# Antibody contacts on a MalT-like TPR region

The target is a MalT-like TPR region domain-containing protein from Pentapetalae, and the sequence used may be a single domain of it. The site is mostly helical, mixing hydrophobic patches with charged side chains. The binder is an antibody Fv, numbered sequentially along each chain.

Target: MNIRVYCSRAMGDSAAAINYFEESVEFLTKLPTDDLEITHALSVSLNKIGDLKYYDGDLQAARSYYLRLLGVRRDVIKNNSGVASQVIDIAVSLAKVADVDRILGKDDEAINGFQEAIKLLRVTISEIQRS

Starting design: VH: QVQLVESGGGVVQPGRSLRLSCAASGFTVRNNDMHWVRQAPGKGLEWVAVMSGYRGSTDYVDSVKGRFTISRDNSKNTLYLQMNRLRAEDTAVYYCAREGPLFGGGSGGGGSEDPWVWGQGTTVTVSS VL: DIQMTQSPSSLSASVGDRVTITCRASQGILFFLGWYQQKPGKAPKRLIYAGDDLVSGVPSRFSGSGSGTEFTLTISSVQPEDFVTYYCLQEYKTPYTFGGGTKVEIK

This is the structural model for those sequences.
């Protein structure tokens, strides 16, 4: 059964969606860390909570969830062979943190984060072109 | 403000056990990747173990797998290294370290100044 | 596991000299490499992260370069306090691995 998060547009609907994904994160975090399907589901849930918090204007919470997302995606490479899509996922997560920092007025952190995301993408493109 | 203090080192005989502690202040251990690194007398640095933030996944250098266990107590904000079946080659200064956000600009806003933080170390000597 | 080959193992320099230290990874590590300085009896101190980014408060005479498998730490004009030992660390995959170290000695 798929959750109809988008069907809950009122304030209470957003809170219900957030609660669902938070419960999923708590559950998934306790499961084996070497299962890529579990890790992917955890990444999806963290990203959705981050986006919901971002949309609600709770930027500190959004930032916190995006940082956890970044950590989960970084751990995939640490524990497995890194492929281009996994590196791109890290770059996307960095950009989400940087965007929140930009809105919060943390300009130096935002610029650094965007620059490092671009650096990751450039190195990844370079490796694809060599193969 | 961010600080790591190791303790529990000492002189022990081969085959015995020792538990190292790393008390953290100024940040939450659960939210960070935490490492143990060691240095034998007159030798280079050797990475020993990690526990990841939140999920608590672990990895070890091959020479300690099955003998050492990294763990944490989030209520005490403390990282541990349980060292069993100690050998003479485990003799080293053991450092605790926090791995900060990937590019220093991450959580807490202040992480950009020092992406890695090290303790002062605790000495383990394994000799008969 | 990723092997890090650091060279040279030692070098001699005079104050003001340009010093170059190299690390080579046995496989690509993108730019997940840190450079560390260690004074005798002290914990290591991070100088460079992400291959080429200077840690805040580290003097600008230190610089890093490289990506993929080849990385370089450069000290543009060595100062008396720089005659210590340096290590690279690959931070791409666990187990993390240090280079063997480079002792920079006064000539």
């Amino acid at each position: 059964m798929n959750i109809r998060v988008y069907c809950s547009r009122a304030m209470g609907d957003s809170a219900a969606a957030i609660n669902y994904f938070e419960e999923s994160v708590e559950f998934l975090t306790k499961l084996p860390t070497d299962d890529l399907e579990i890790t992917h589901a955890l990444s999806v849930s963290l990203n959705k909570i981050g986006d919901l918090k971002y949309y609600d204007g709770d930027l500190q919470a959004a930032r916190s969830y995006y940082l956890r997302l970044l950590g989960v995606r970084r751990d995939v490479i640490k524990n497995n062979s890194g492929v281009a899509s996994q590196v791109i996922d890290i770059a996307v997560s960095l950009a989400k943190v940087a965007d929140v920092d930009r809105i919060l007025g943390k300009d130096d952190e935002a610029i650094n984060g965007f620059q490092e995301a671009i650096k990751l993408l450039r190195v990844t493109i370079s490796e694809i072109q060599r193969s | 403000q961010v600080q790591l203090v190791e303790s529990g080192g000492g002189v022990v005989q081969p085959g015995r056990s020792l538990r190292l502690s790393c008390a953290a202040s100024g940040f939450t251990v659960r939210n960070n990747d935490m490492h143990w690194v060691r240095q034998a007398p007159g030798k280079g640095l050797e990475w020993v173990a990690v526990m990841s933030g939140y999920r608590g996944s672990t990895d070890y250098v091959d020479s300690v797998k099955g003998r050492f266990t990294i763990s944490r107590d989030n209520s005490k904000n403390t990282l541990y290294l349980q060292m069993n079946r100690l050998r003479a080659e485990d003799t080293a200064v053991y450092y605790c370290a926090r791995e900060g956000p990937l590019f220093g600009g991450g959580s807490g806003g202040g992480g950009s100044e020092d992406p890695w933080v090290w303790g002062q170390g605790t000495t383990v000597t394994v000799s008969s | 596991d990723i092997q890090m080959t650091q060279s040279p193992s030692s070098l001699s320099a005079s104050v003001g000299d340009r010093v170059t230290i190299t690390c080579r990874a046995s496989q690509g590590i993108l730019f997940f490499l840190g450079w560390y300085q260690q004074k005798p009896g002290k914990a290591p101190k991070r100088l460079i992260y992400a291959g080429d980014d200077l840690v805040s408060g580290v003097p600008s005479r230190f610089s890093g370069s490289g990506s993929g498998t080849e990385f370089t730490l450069t000290i543009s004009s060595v100062q008396p306090e720089d005659f210590v030992t340096y290590y690279c660390l690959q931070e791409y995959k666990t187990p993390y691995t240090f280079g063997g170290g480079t002792k920079v000695e006064i000539k």

All structures here are computed, as is every judgment that an edit strengthens, weakens or preserves binding; nothing is measured. Each trial edits the best design so far and is compared with it.

## Around target K78 and K119

Trial 1 makes heavy S57→I and heavy E99→D, a pair predicted to be severely damaging. Heavy S57 in CDR-H2 rests against target T33, and heavy E99 in CDR-H3 forms a salt bridge with target K78. The variant has no reliable pose, so neither the bulkier isoleucine nor the shorter acid can be singled out.

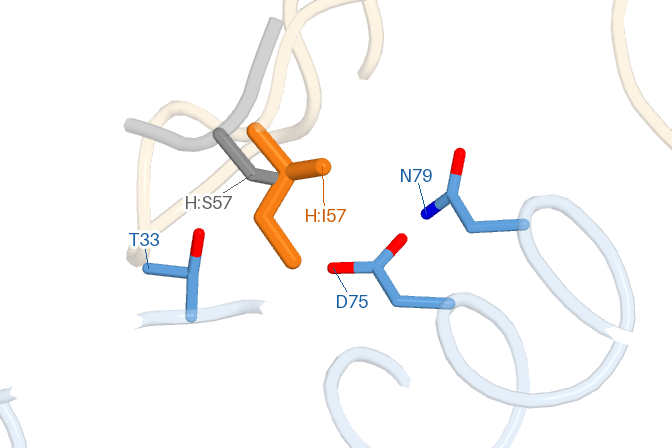
Heavy S57→I beside target T33, D75 and N79, with the old side chain gray, the new one orange and target residues blue. Throughout, dashed lines are the polar contacts of just the one model drawn; only those that persist from model to model count as bonds in the text.

Trial 2 changes CDR-L2 with light G51→A and light D53→E, and is predicted to be damaging. Light position 51 makes no consistent contact either way. Light E53 keeps the salt bridge to target K119 and no longer sits close to the like-charged target E116. These contacts do not explain the loss.

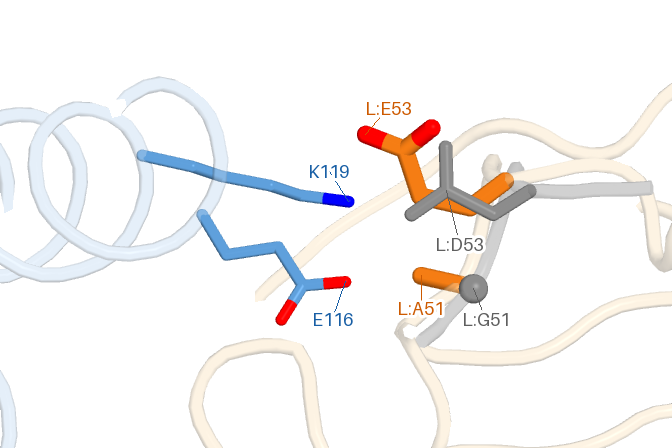
Light D53→E and G51→A near target E116 and K119.

In trial 3, heavy S52→V, light F31→Y and light K93→D are together predicted to be very damaging. Beforehand, heavy S52 grazes target D75, light F31 lies on target K119, L120 and V123, and light K93 lies against target K78. No dependable pose emerges to show which change matters.

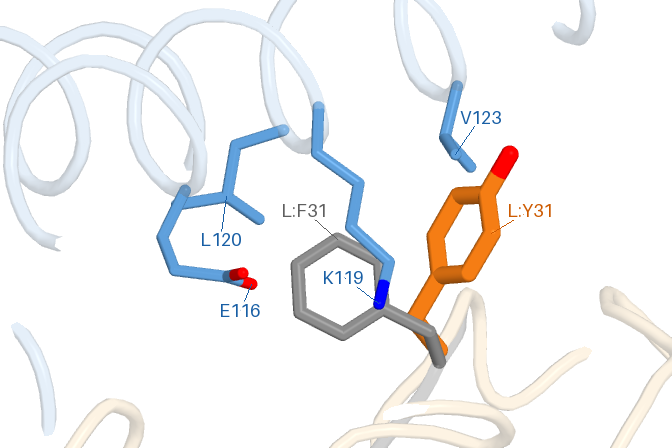
Light F31→Y, laid onto the earlier pose, with target E116, K119, L120 and V123.

Trial 4 combines heavy E99→F and heavy F103→G and is predicted to be tolerated, with about no net change. The salt bridge from heavy E99 to target K78 goes, as does the packing of heavy F103 on target L94, E116 and L120. New contacts may compensate: heavy L102 reaches target L94, and light Y49 and K93 gain hydrogen bonds. With no gain, the edits are not kept.

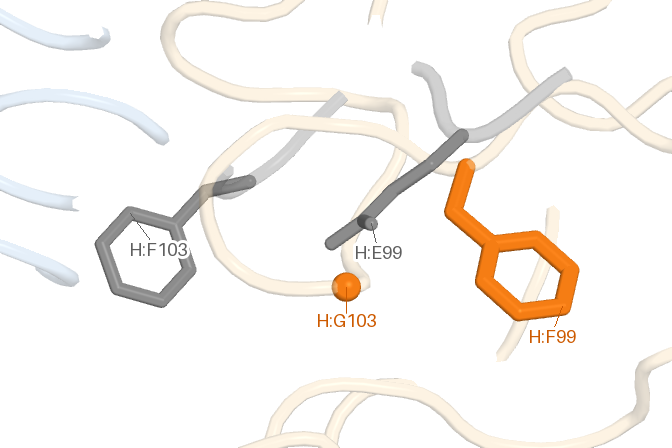
Heavy F103→G and E99→F, with the old binder laid onto the new pose and no target residue near enough to draw.

Light F32→E and light D52→Y, in trial 5, are predicted to be strongly damaging. Light F32 covers target R74 and L120, while light D52 pairs with target K119. The variant cannot be placed with confidence. Putting a charge against leucine and removing a salt bridge are both plausible costs.

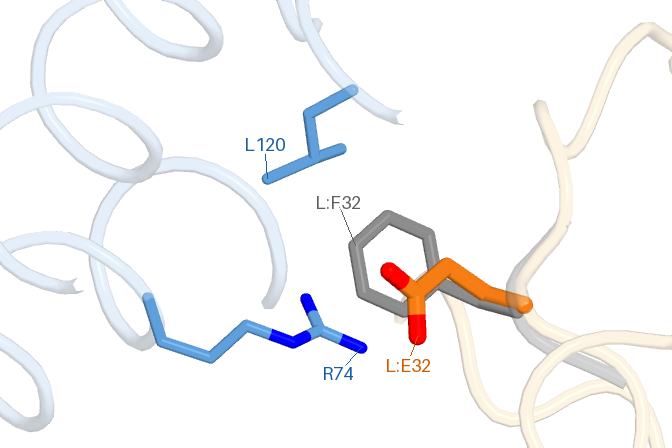
Light F32→E, laid onto the earlier pose, with target R74 and L120.

## Heavy CDR2 and CDR3

Trial 6 pairs heavy Y54→N with heavy G108→P, and the predicted effect is severely damaging. The heavy Y54 ring lies on target R68, and heavy G108 only brushes target R63. No reliable pose remains. Either losing the ring or stiffening CDR-H3 could be responsible.

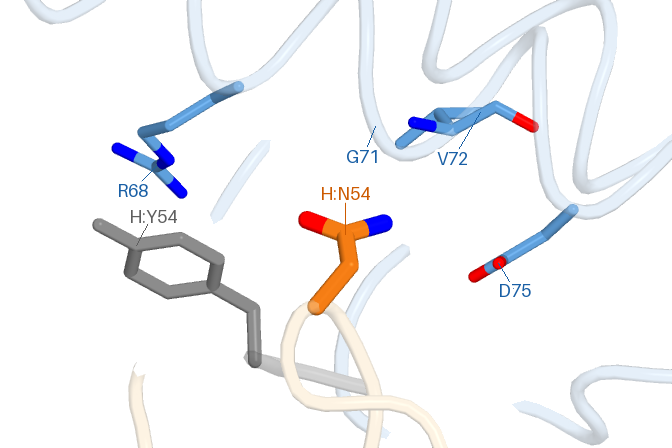
Heavy Y54→N near target R68, G71, V72 and D75.

Trial 7, heavy Y54→F with light L30→M, is predicted to be damaging. Without its hydroxyl, the heavy-chain ring leaves target R68 for target L42 and V72. Light M30 touches target V87 and V123 just as leucine does. The lost arginine contact may be the cost, though neither edit is tested alone.

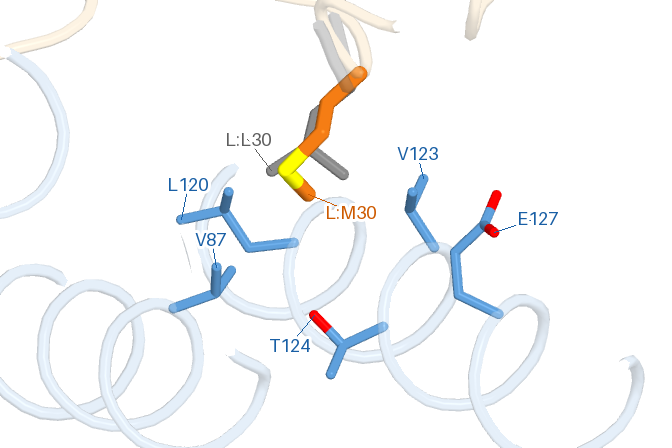
Light L30→M among target V87, L120, V123, T124 and E127.

Trial 8 makes heavy L102→R and light D53→E, which are predicted to be advantageous. Heavy L102 packs on target L70 and R74. The arginine lies along target L67 and L70, forms salt bridges with target D101 and E116, and hydrogen-bonds to target N112 and the backbone of target E109. Its long stem and charged tip appear to suit this greasy patch bordered by acids, despite nearby target R63.

Target R74 trades its contacts with light F32, E91 and Y92 for a salt bridge with heavy E99. Light E53 again pairs with target K119. That edit also appears in trial 2, which points toward the arginine as the source of the gain without proving it. Both edits are carried forward.

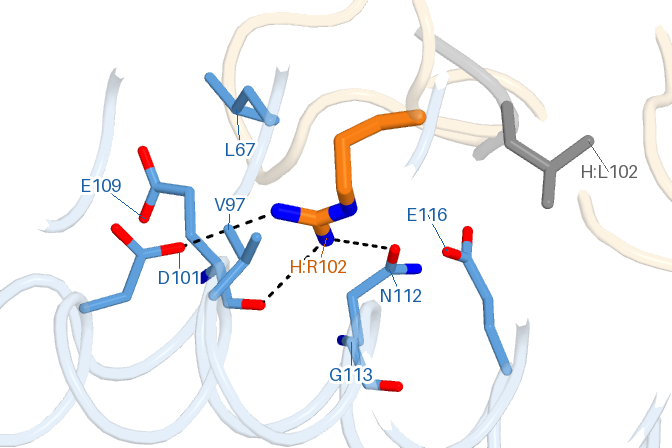
Heavy L102→R with target L67, V97, D101, E109, N112, G113 and E116.

In trial 9, heavy Y54→W, heavy S112→G and heavy E113→A are predicted to be advantageous, and all three are kept. The tryptophan stays on target R68, where a broader ring may better support the arginine. Heavy position 112 has no consistent contact before or after. Heavy A113 gives up a salt bridge to target R63, and heavy S57 loses a hydrogen bond to target D75. The gain cannot be assigned to one edit.

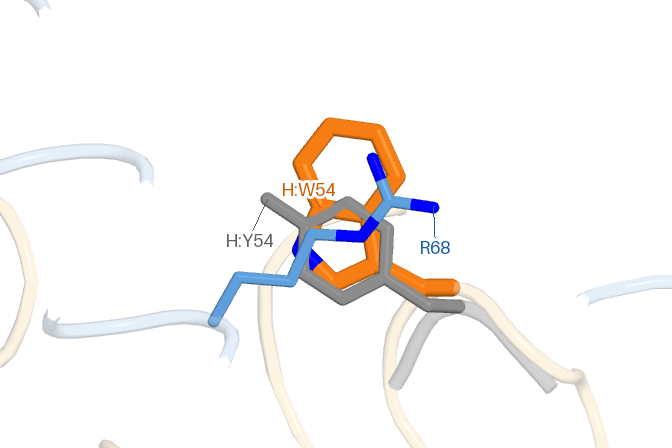
Heavy Y54→W beside target R68.

## Light CDR1 and its partners across the interface

Trial 10 tries light F31→Y and light Y96→I, a combination predicted to be damaging. Light Y31 keeps the packing on target K119 and L120 and adds target V123. Light I96, in CDR-L3, cannot make the tyrosine's hydrogen bond to target K78. Hydrogen bonds from heavy R102 and light Y49 to target N112 also vanish, and these polar losses may outweigh the added packing.

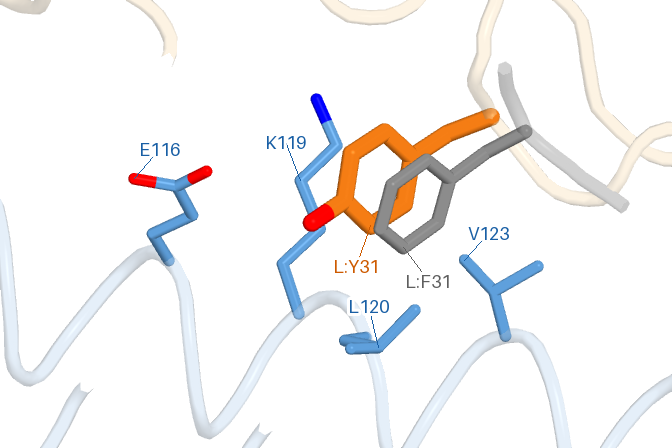
Light F31→Y with target E116, K119, L120 and V123.

With light L30→F and light Y92→E, trial 11 is predicted to be very damaging. Light L30 packs on target V87 and V123, and light Y92 on target I77, but neither replacement holds a contact. The pose shifts, and heavy E99 loses its salt bridge to target R74. A bulky ring or a new charge may fit these hydrophobic spots poorly.

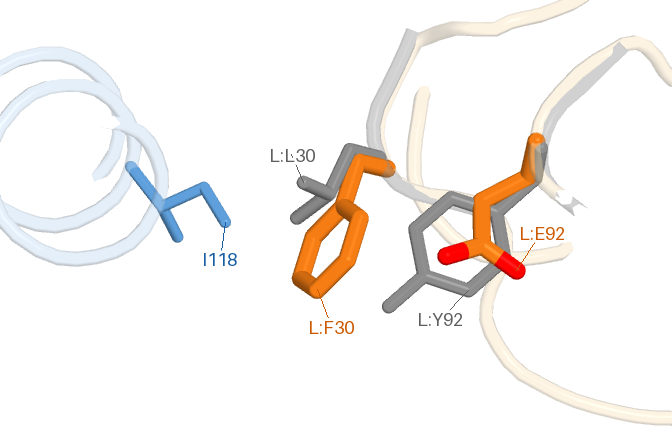
Light L30→F and Y92→E, with the old binder laid onto the new pose, and target I118.

Trial 12 brings together heavy R55→K, light F31→L and light Y49→Q, and is predicted to be severely damaging. Heavy R55 lies across target T29, T33, T39 and L42 and hydrogen-bonds to target T39. Light F31 covers target K119 and L120, and the framework residue light Y49 bonds to target N112. The variant binds in a different modelled pose, where heavy K55 and light L31 only skim other residues and light Q49 holds no contact.

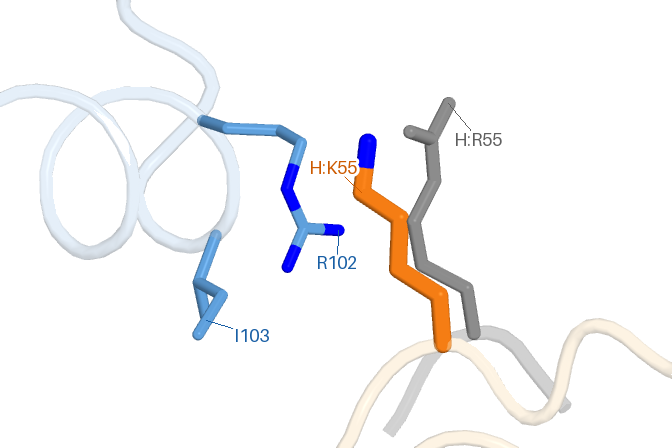
Heavy R55→K, with the old binder laid onto the new pose, near target R102 and I103.

Trial 13 introduces light F31→N and light Y92→N, predicted to be advantageous. Light position 31 moves from target K119 and L120 to target V123, and light position 92 goes from packing on target I77 to just grazing it and target K78. Light A50 loses a backbone hydrogen bond to target K119. However, light F32 now packs on target I77 and light Y96 on target K78, so the smaller side chains may let their neighbours settle. Both edits are carried forward.

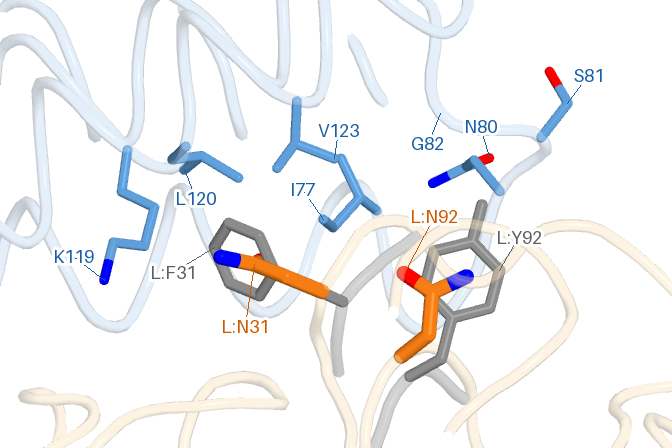
Light F31→N and Y92→N with target I77, N80, S81, G82, K119, L120 and V123.

Heavy R55→H and light L30→T make up trial 14 and are predicted to be strongly damaging. The histidine keeps target T29 and T33 but loses target L42 and T39, including the hydrogen bond. The threonine keeps target V123 but loses target V87 and E127. Both side chains seem too short to span their patches.

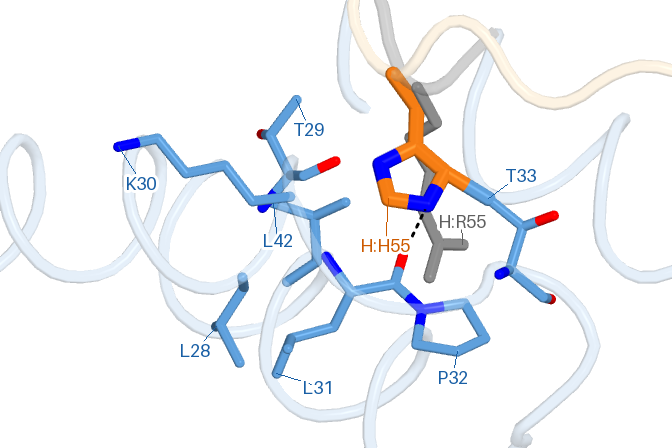
Heavy R55→H near target L28, T29, K30, L31, P32, T33 and L42.

## Polar contacts near target N80 and E116

Trial 15 makes heavy S52→Y and light K93→Y, with a predicted effect that is very damaging. Heavy S52 lightly touches target D75, while light K93 hydrogen-bonds to the backbone of target I77, N80 and S81. No trustworthy pose results. A tyrosine may crowd the first position or fail to replace the lysine's bonds at the second.

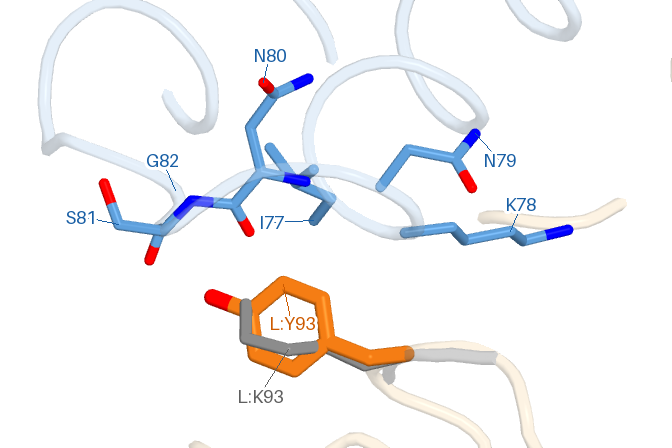
Light K93→Y, laid onto the earlier pose, with target I77 through G82.

In trial 16, heavy R102→K and light D52→A are predicted to be severely damaging. Heavy R102 bridges target D101 and E116, and light D52 pairs with target K119. The variant's placement is uncertain. Lysine keeps the charge but lacks arginine's broad bonding tip, and alanine cannot form a salt bridge, so either could contribute.

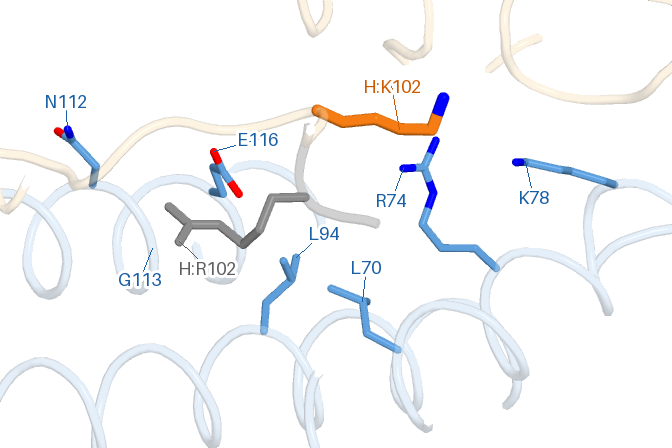
Heavy R102→K, laid onto the earlier pose, with target L70, R74, K78, L94, N112, G113 and E116.

## The whole interface

The best design overall comes from trial 13. It carries heavy Y54→W, L102→R, S112→G and E113→A, with light F31→N, D53→E and Y92→N. It is predicted to bind far better than the start, with a confidently modelled interface.

Final design: VH: QVQLVESGGGVVQPGRSLRLSCAASGFTVRNNDMHWVRQAPGKGLEWVAVMSGWRGSTDYVDSVKGRFTISRDNSKNTLYLQMNRLRAEDTAVYYCAREGPRFGGGSGGGGGADPWVWGQGTTVTVSS VL: DIQMTQSPSSLSASVGDRVTITCRASQGILNFLGWYQQKPGKAPKRLIYAGDELVSGVPSRFSGSGSGTEFTLTISSVQPEDFVTYYCLQENKTPYTFGGGTKVEIK

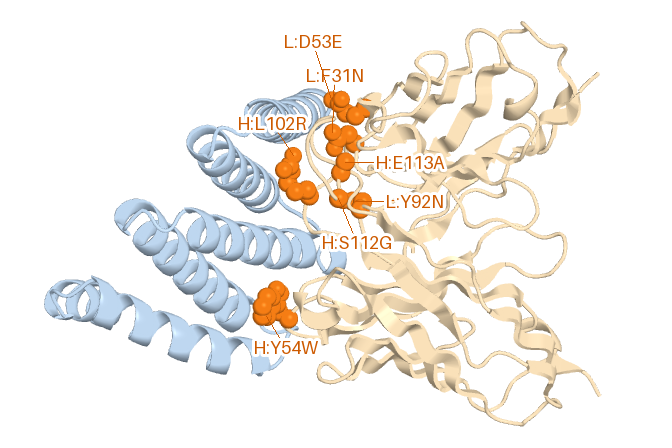
The final complex, target pale blue and binder pale orange, with side chains that differ from the start as orange spheres.

Because edits always come in groups, preferences at single positions are inferences. On the heavy chain, the predictions favor arginine at 102 to cross target L67 and L70 and reach target D101 and E116. They also favor a broad aromatic at 54 against target R68, and arginine at 55 across target T29, T33, T39 and L42. Heavy E99 and F103 make extensive contacts, yet replacing them together is tolerated in the starting design.

On the light chain, the predictions favor leucine at 30 on target V87 and V123, phenylalanine at 32 on target I77 and L120, and acids at 52 and 53 facing target K119. Light K93 and Y96 supply hydrogen bonds around target K78, and small neutral asparagines suit light 31 and 92. The combinations to avoid include those that shorten either heavy-chain arginine, enlarge heavy S52, replace light L30 or D52, or put an acid at light 32, 92 or 93.